Substitutions in a nanobody against a lipocalin-like protein from Mucilaginibacter

The target was a lipocalin-like domain-containing protein from the bacterium Mucilaginibacter, and the sequence used may represent just one of its domains.

Target sequence: MKNGKNNVAGTWLMVSAQFDPGGKNVPIYGPNAKGLLIFTEDLYFTDIITDLDIPKFASNDRLNGTPEEYEAVATRSFGVYGTYTVDEEGDFFNEHLIAGSFPNWNDTRRDRSQNRIVVYGDELKEQLTLDDGSEALFIWKRAT

The site combined strand residues F19, D51, L130 and S134 with helical residues E71 and T75. Loops supplied the stretch from P21 to G30 and the acidic pair D131 and D132. The binder was a nanobody (VHH) of 112 residues, numbered sequentially along the chain and not by an antibody scheme.

Starting nanobody sequence: EVQLVESGGGLVQAGGSLRLSCVASGITSRFHFAAWYRQPPGNERDWVATINNYATAYADSVKGRFTVSRDNAKNTLYLQMNSLEPEDTATYYCWDYYASIWGQGTLVTVSS

In the starting model, CDR1 residues R30 and H32 met the target's E71, while CDR2 lay against target residues P27 to G30. CDR3 and framework residues Y37 and W102 gathered around the target's D132, and framework residues W47 and D60 reached its K24. All structures and binding outcomes described here were computed, and none was measured. Each candidate was made from the best design so far and compared with it.

1. The first candidate combined Y54F and A55V in CDR2, and its predicted affinity was far lower. The binder's Y54 had rested against target residues I28, Y29, G30 and D51, hydrogen bonding to D51 and R76, while A55 had touched the target's P27. The altered nanobody could not be placed reliably on the target. Removal of the tyrosine hydroxyl or crowding by the branched valine could have been responsible, and this pair could not distinguish them. Neither substitution was kept.

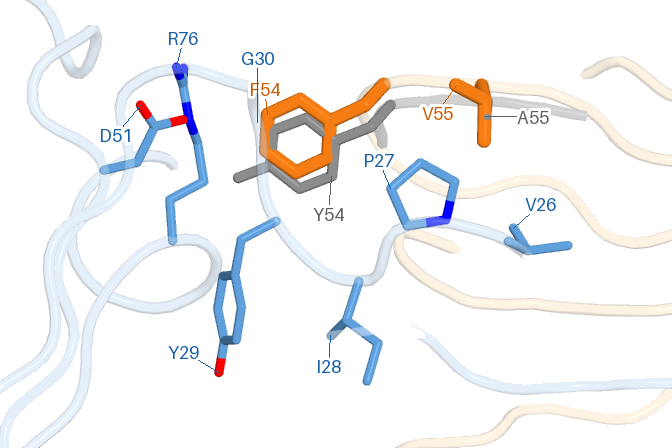
Close-up of Y54F and A55V with target residues V26 to G30, D51 and R76, showing old side chains in gray, new ones in orange and the target's residues in blue. Dashes in these pictures mark polar contacts in a single prediction; the text follows the consensus of the predictions, so the two can differ.

2. F33A in CDR1, together with Y54F in CDR2, was predicted to boost binding. The binder's F33 had leaned on the target's F19, whereas alanine made no consistent contact. F54 stayed against target residues I28, Y29 and G30 but gave up the tyrosine's interactions with D51 and R76, and the binder's S100 lost its hydrogen bond to D131. These losses did not explain the gain, and neither substitution could be credited alone. The result did cast suspicion on A55V in the first candidate, unless F33A was compensating for Y54F here. Both substitutions were carried forward in the best design so far.

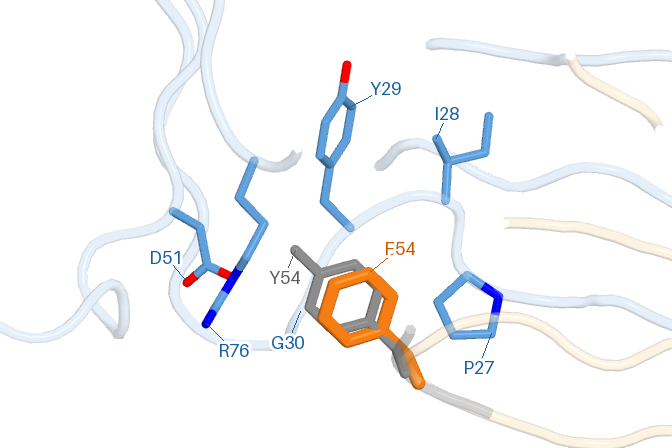
Close-up of Y54F with target residues P27 to G30, D51 and R76.

3. With A57M in CDR2 and Y97R in CDR3, the modelled interaction got much weaker. The binder's A57 had only grazed target residues K24 and V26, but Y97 had contacted F19, L130 and D132 and hydrogen bonded to D132. No dependable bound arrangement emerged. Arginine might seem a natural partner for aspartate, yet it would probably replace a ring poorly beside the nonpolar F19 and L130. The longer methionine may also have interfered, and both were dropped.

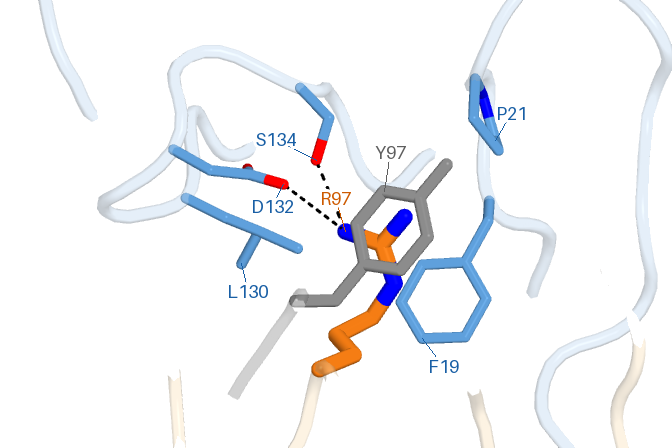
Close-up of Y97R with target residues F19, P21, L130, D132 and S134.

4. The single CDR3 substitution W95Y was predicted to strengthen binding. Tyrosine lay against the target's D131 and D132 just as tryptophan had, and elsewhere the binder's A57 came into firmer contact with the target's K24. A smaller aromatic side chain with a polar tip may have fitted this acidic loop more comfortably and let the nanobody settle, although no new hydrogen bond from Y95 appeared. The best design so far now carried F33A, Y54F and W95Y.

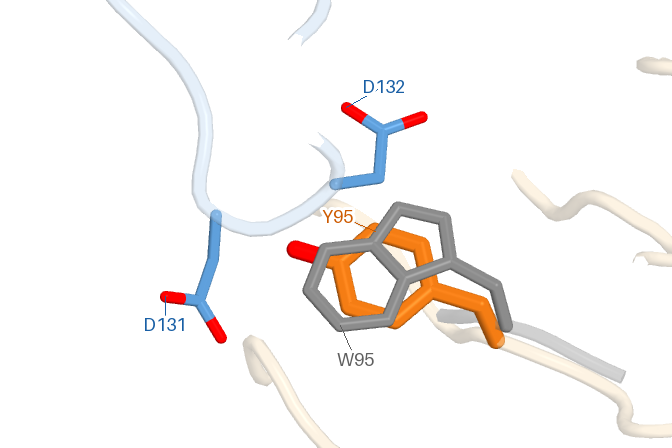
Close-up of W95Y with target residues D131 and D132.

5. Pairing Y58D in CDR2 with Y97I in CDR3 was predicted to diminish binding sharply. Binder position 58 remained at the fringe of the target's K24. Isoleucine at 97 still reached the target's F19 but lost L130 and D132, including the hydrogen bond. The binder's Y37 also lost its bond to the D132 backbone, T50 left F19, and Y95 left D131. New contacts from binder Y98 to F19 and from S100 to D131 evidently did not compensate. The disruption pointed toward Y97I, though the added charge at 58 could not be cleared. The pair was discarded.

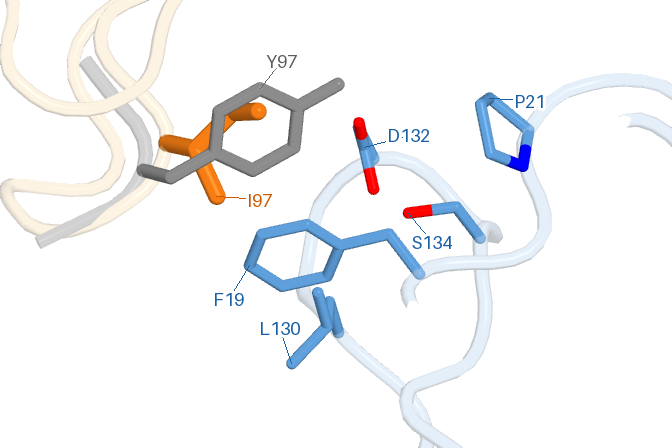
Close-up of Y97I with target residues F19, P21, L130, D132 and S134.

6. For A55Q in CDR2, predicted affinity was lower. Alanine had contacted only the target's P27, while glutamine kept that contact, extended to V26 and hydrogen bonded to the backbone of N25. The extra interactions did not account for the decline. One possibility was that immobilizing a flexible polar side chain cost more than they returned. A preference for a small residue here would also fit the earlier valine result, and A55 was retained.

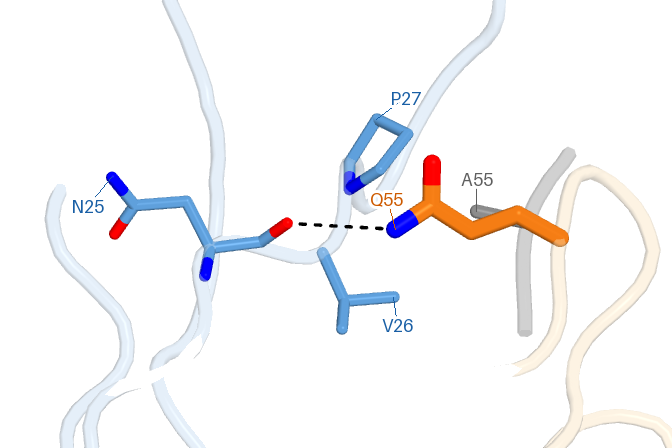
Close-up of A55Q with target residues N25, V26 and P27.

7. The modelled interaction got far weaker when CDR2 received F54D and Y58W. The binder's F54 had covered target residues I28, Y29 and G30, but aspartate found no lasting partner. Tryptophan at 58, like tyrosine, merely brushed the target's K24. The binder's N52 gained contact with F19 and a hydrogen bond to the I28 backbone, while A57 lost its hold on K24. Exchanging a ring for a short acid near the target's own D51 seemed the likelier cause, although it was not tested alone. Neither change went forward.

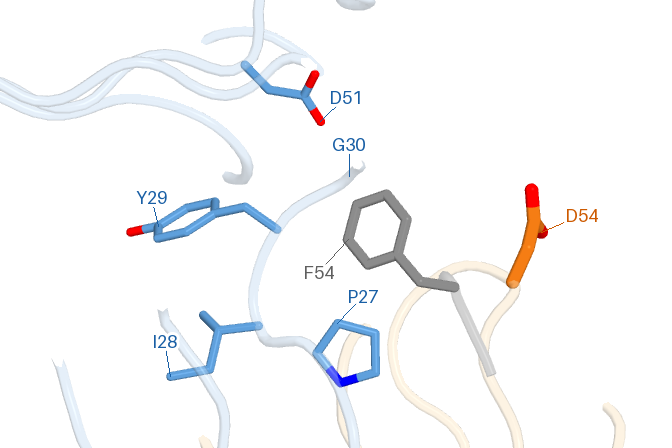
Close-up of F54D with target residues P27 to G30 and D51.

8. Y58L in CDR2 left predicted affinity about the same. Leucine and tyrosine both made only glancing contact with the target's K24, suggesting that the ring and hydroxyl added little at this edge of the interface. With no gain to carry forward, Y58 stayed.

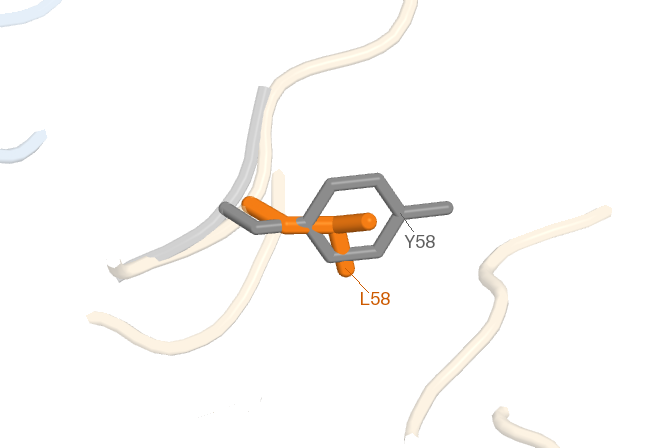
Close-up of Y58L, with no target residue near enough to be drawn.

9. T50I in CDR2 and Y95K in CDR3 together were predicted to weaken binding greatly. The binder's T50 had sat against target residues F19 and P21, and Y95 against D131 and D132. On paper, isoleucine suited the nonpolar pair and lysine the acidic pair, but the prediction yielded no trustworthy complex. Extra bulk at 50 or loss of the ring at 95 may have outweighed that apparent match. Both were set aside.

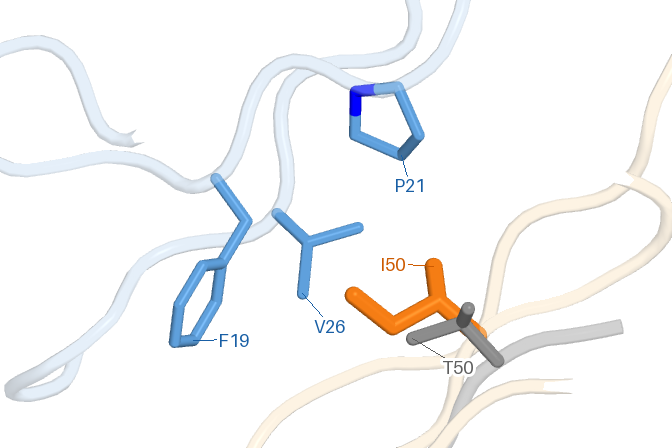
Close-up of T50I with target residues F19, P21 and V26.

10. F54H, alone in CDR2, was predicted to diminish binding. Histidine remained against the target's Y29 and G30 and formed hydrogen bonds to the backbone of I28 and G30, but it lost phenylalanine's close nonpolar contact with I28. This patch appeared to value a larger, more hydrophobic ring above added hydrogen bonds, which agreed with the aspartate result. The best design so far kept F54.

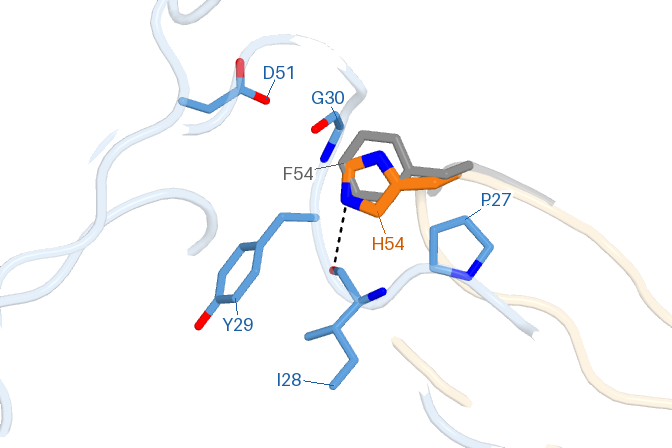
Close-up of F54H with target residues P27 to G30 and D51.

11. Predicted affinity was much lower for R30S in CDR1 combined with Y97F in CDR3. The binder's R30 had formed a salt bridge with the target's E71, and Y97 had hydrogen bonded to D132. Serine lacked the necessary charge and phenylalanine the hydroxyl, so polar links at two separate parts of the site were removed at once. The binding geometry became too uncertain to say which mattered more, and the candidate was not pursued.

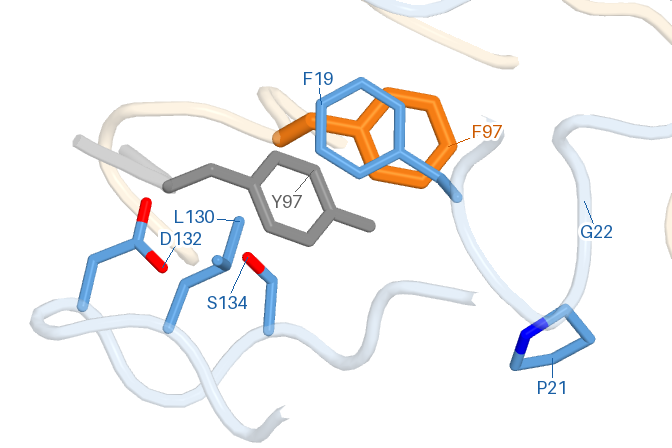
Close-up of Y97F with target residues F19, P21, G22, L130, D132 and S134.

12. With Y58Q in CDR2, the modelled interaction was essentially unchanged. Glutamine skimmed the target's K24 much as tyrosine had. Aromatic, aliphatic and neutral polar side chains had now performed alike here, consistent with a peripheral position. Y58 again remained in place.

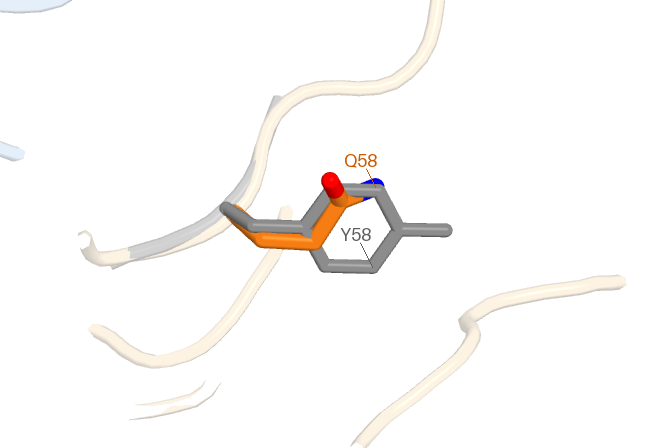
Close-up of Y58Q, which has no target residue within drawing distance.

13. H32K in CDR1, accompanied by Y95H in CDR3, was predicted to weaken binding severely. The binder's H32 had nestled against target residues E71 and T75 and hydrogen bonded to E71, while Y95 had bordered D131 and D132. The model no longer settled on a credible complex. Lysine may have been unable to reproduce histidine's compact fit despite its favorable charge, or the smaller ring at 95 may have supported the acidic loop less well. Neither was adopted.

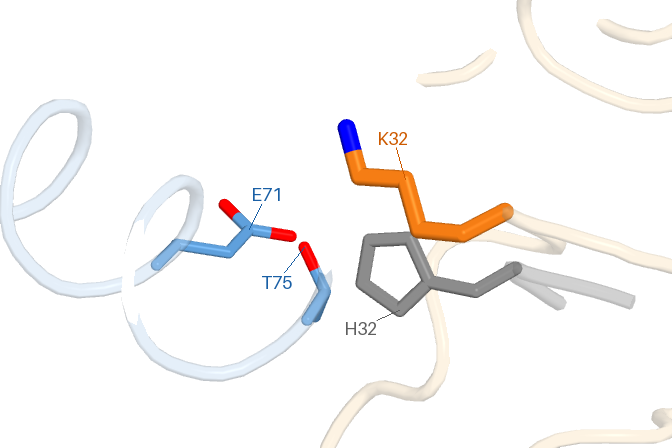
Close-up of H32K with target residues E71 and T75.

14. Y95D on its own in CDR3 made the modelled interaction far weaker. Where tyrosine had met both of the target's aspartates, D95 touched only D132 and brought a negative charge close to it. The binder's Y37 lost its contact with D132, including its hydrogen bonds, while A33 gained contact with the target's F19 and T50 with V26. Charge repulsion, along with loss of the ring, probably disturbed the whole arrangement around D132. Y95 was kept.

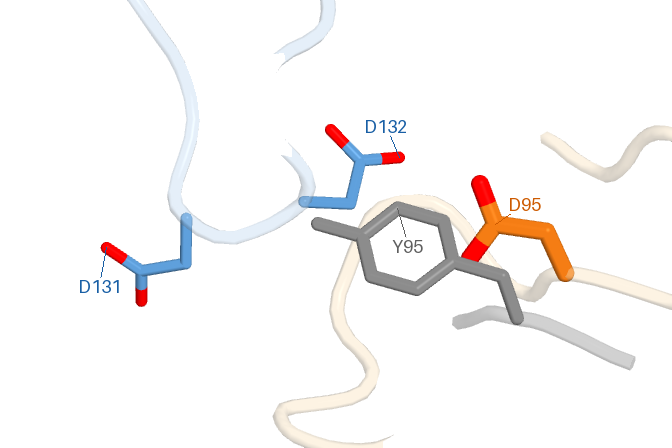
Close-up of Y95D with target residues D131 and D132.

15. Combining H32P in CDR1 with Y97F in CDR3 gave a much lower predicted affinity. Proline could not supply the hydrogen bond that H32 had made to the target's E71 and may have distorted the loop, while phenylalanine again lacked the hydroxyl that bonded to D132. No convincing placement was found. Both candidates containing Y97F had fared badly, but each also altered a partner of E71, so the hydroxyl's own contribution remained unresolved. This pair was also dropped.

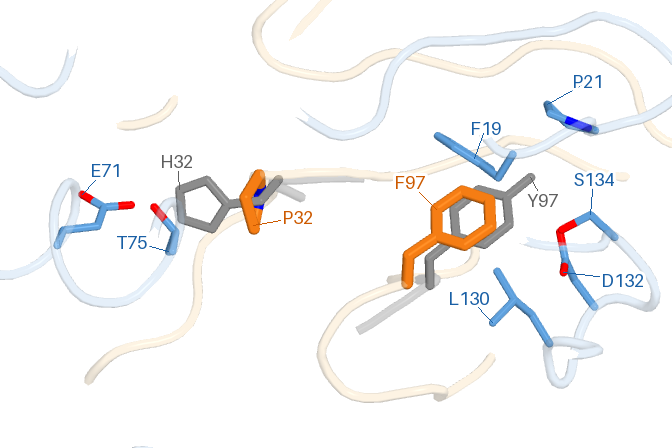
Close-up of Y97F and H32P with target residues F19, P21, E71, T75, L130, D132 and S134.

The best design overall was the fourth candidate, carrying F33A, Y54F and W95Y. Its predicted affinity was far higher than that of the starting nanobody, and its interface was modelled with confidence.

Final nanobody sequence: EVQLVESGGGLVQAGGSLRLSCVASGITSRFHAAAWYRQPPGNERDWVATINNFATAYADSVKGRFTVSRDNAKNTLYLQMNSLEPEDTATYYCYDYYASIWGQGTLVTVSS

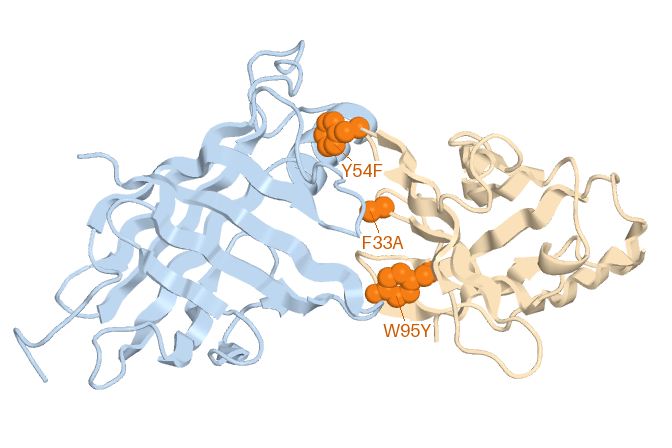
The whole final complex, with the target in pale blue, the binder in pale orange and the side chains that differ from the start as orange spheres.

Against this target, the predictions favored uncharged aromatic side chains at binder positions 54, 95 and 97. Phenylalanine at 54 suited the target's I28 to G30 better than histidine, and tyrosine at 95 suited D131 and D132 better than tryptophan or aspartate. Y97 joined nonpolar contact with F19 and L130 to a hydrogen bond with D132. It appeared worth preserving, as did R30 and H32 at the target's E71 and the small T50 at F19 and P21, although all were changed only in pairs. The untested binder residues Y37 and W102 at D132, W47 and D60 at K24, and N52 at the P27 backbone completed the interface. Alanine was preferred at 55 and accommodated at 33, while 58 accepted leucine or glutamine without benefit. Above all, the predictions argued against placing an acid at 95, exchanging the ring at 54 for a smaller polar group, or enlarging 55 for the sake of another hydrogen bond.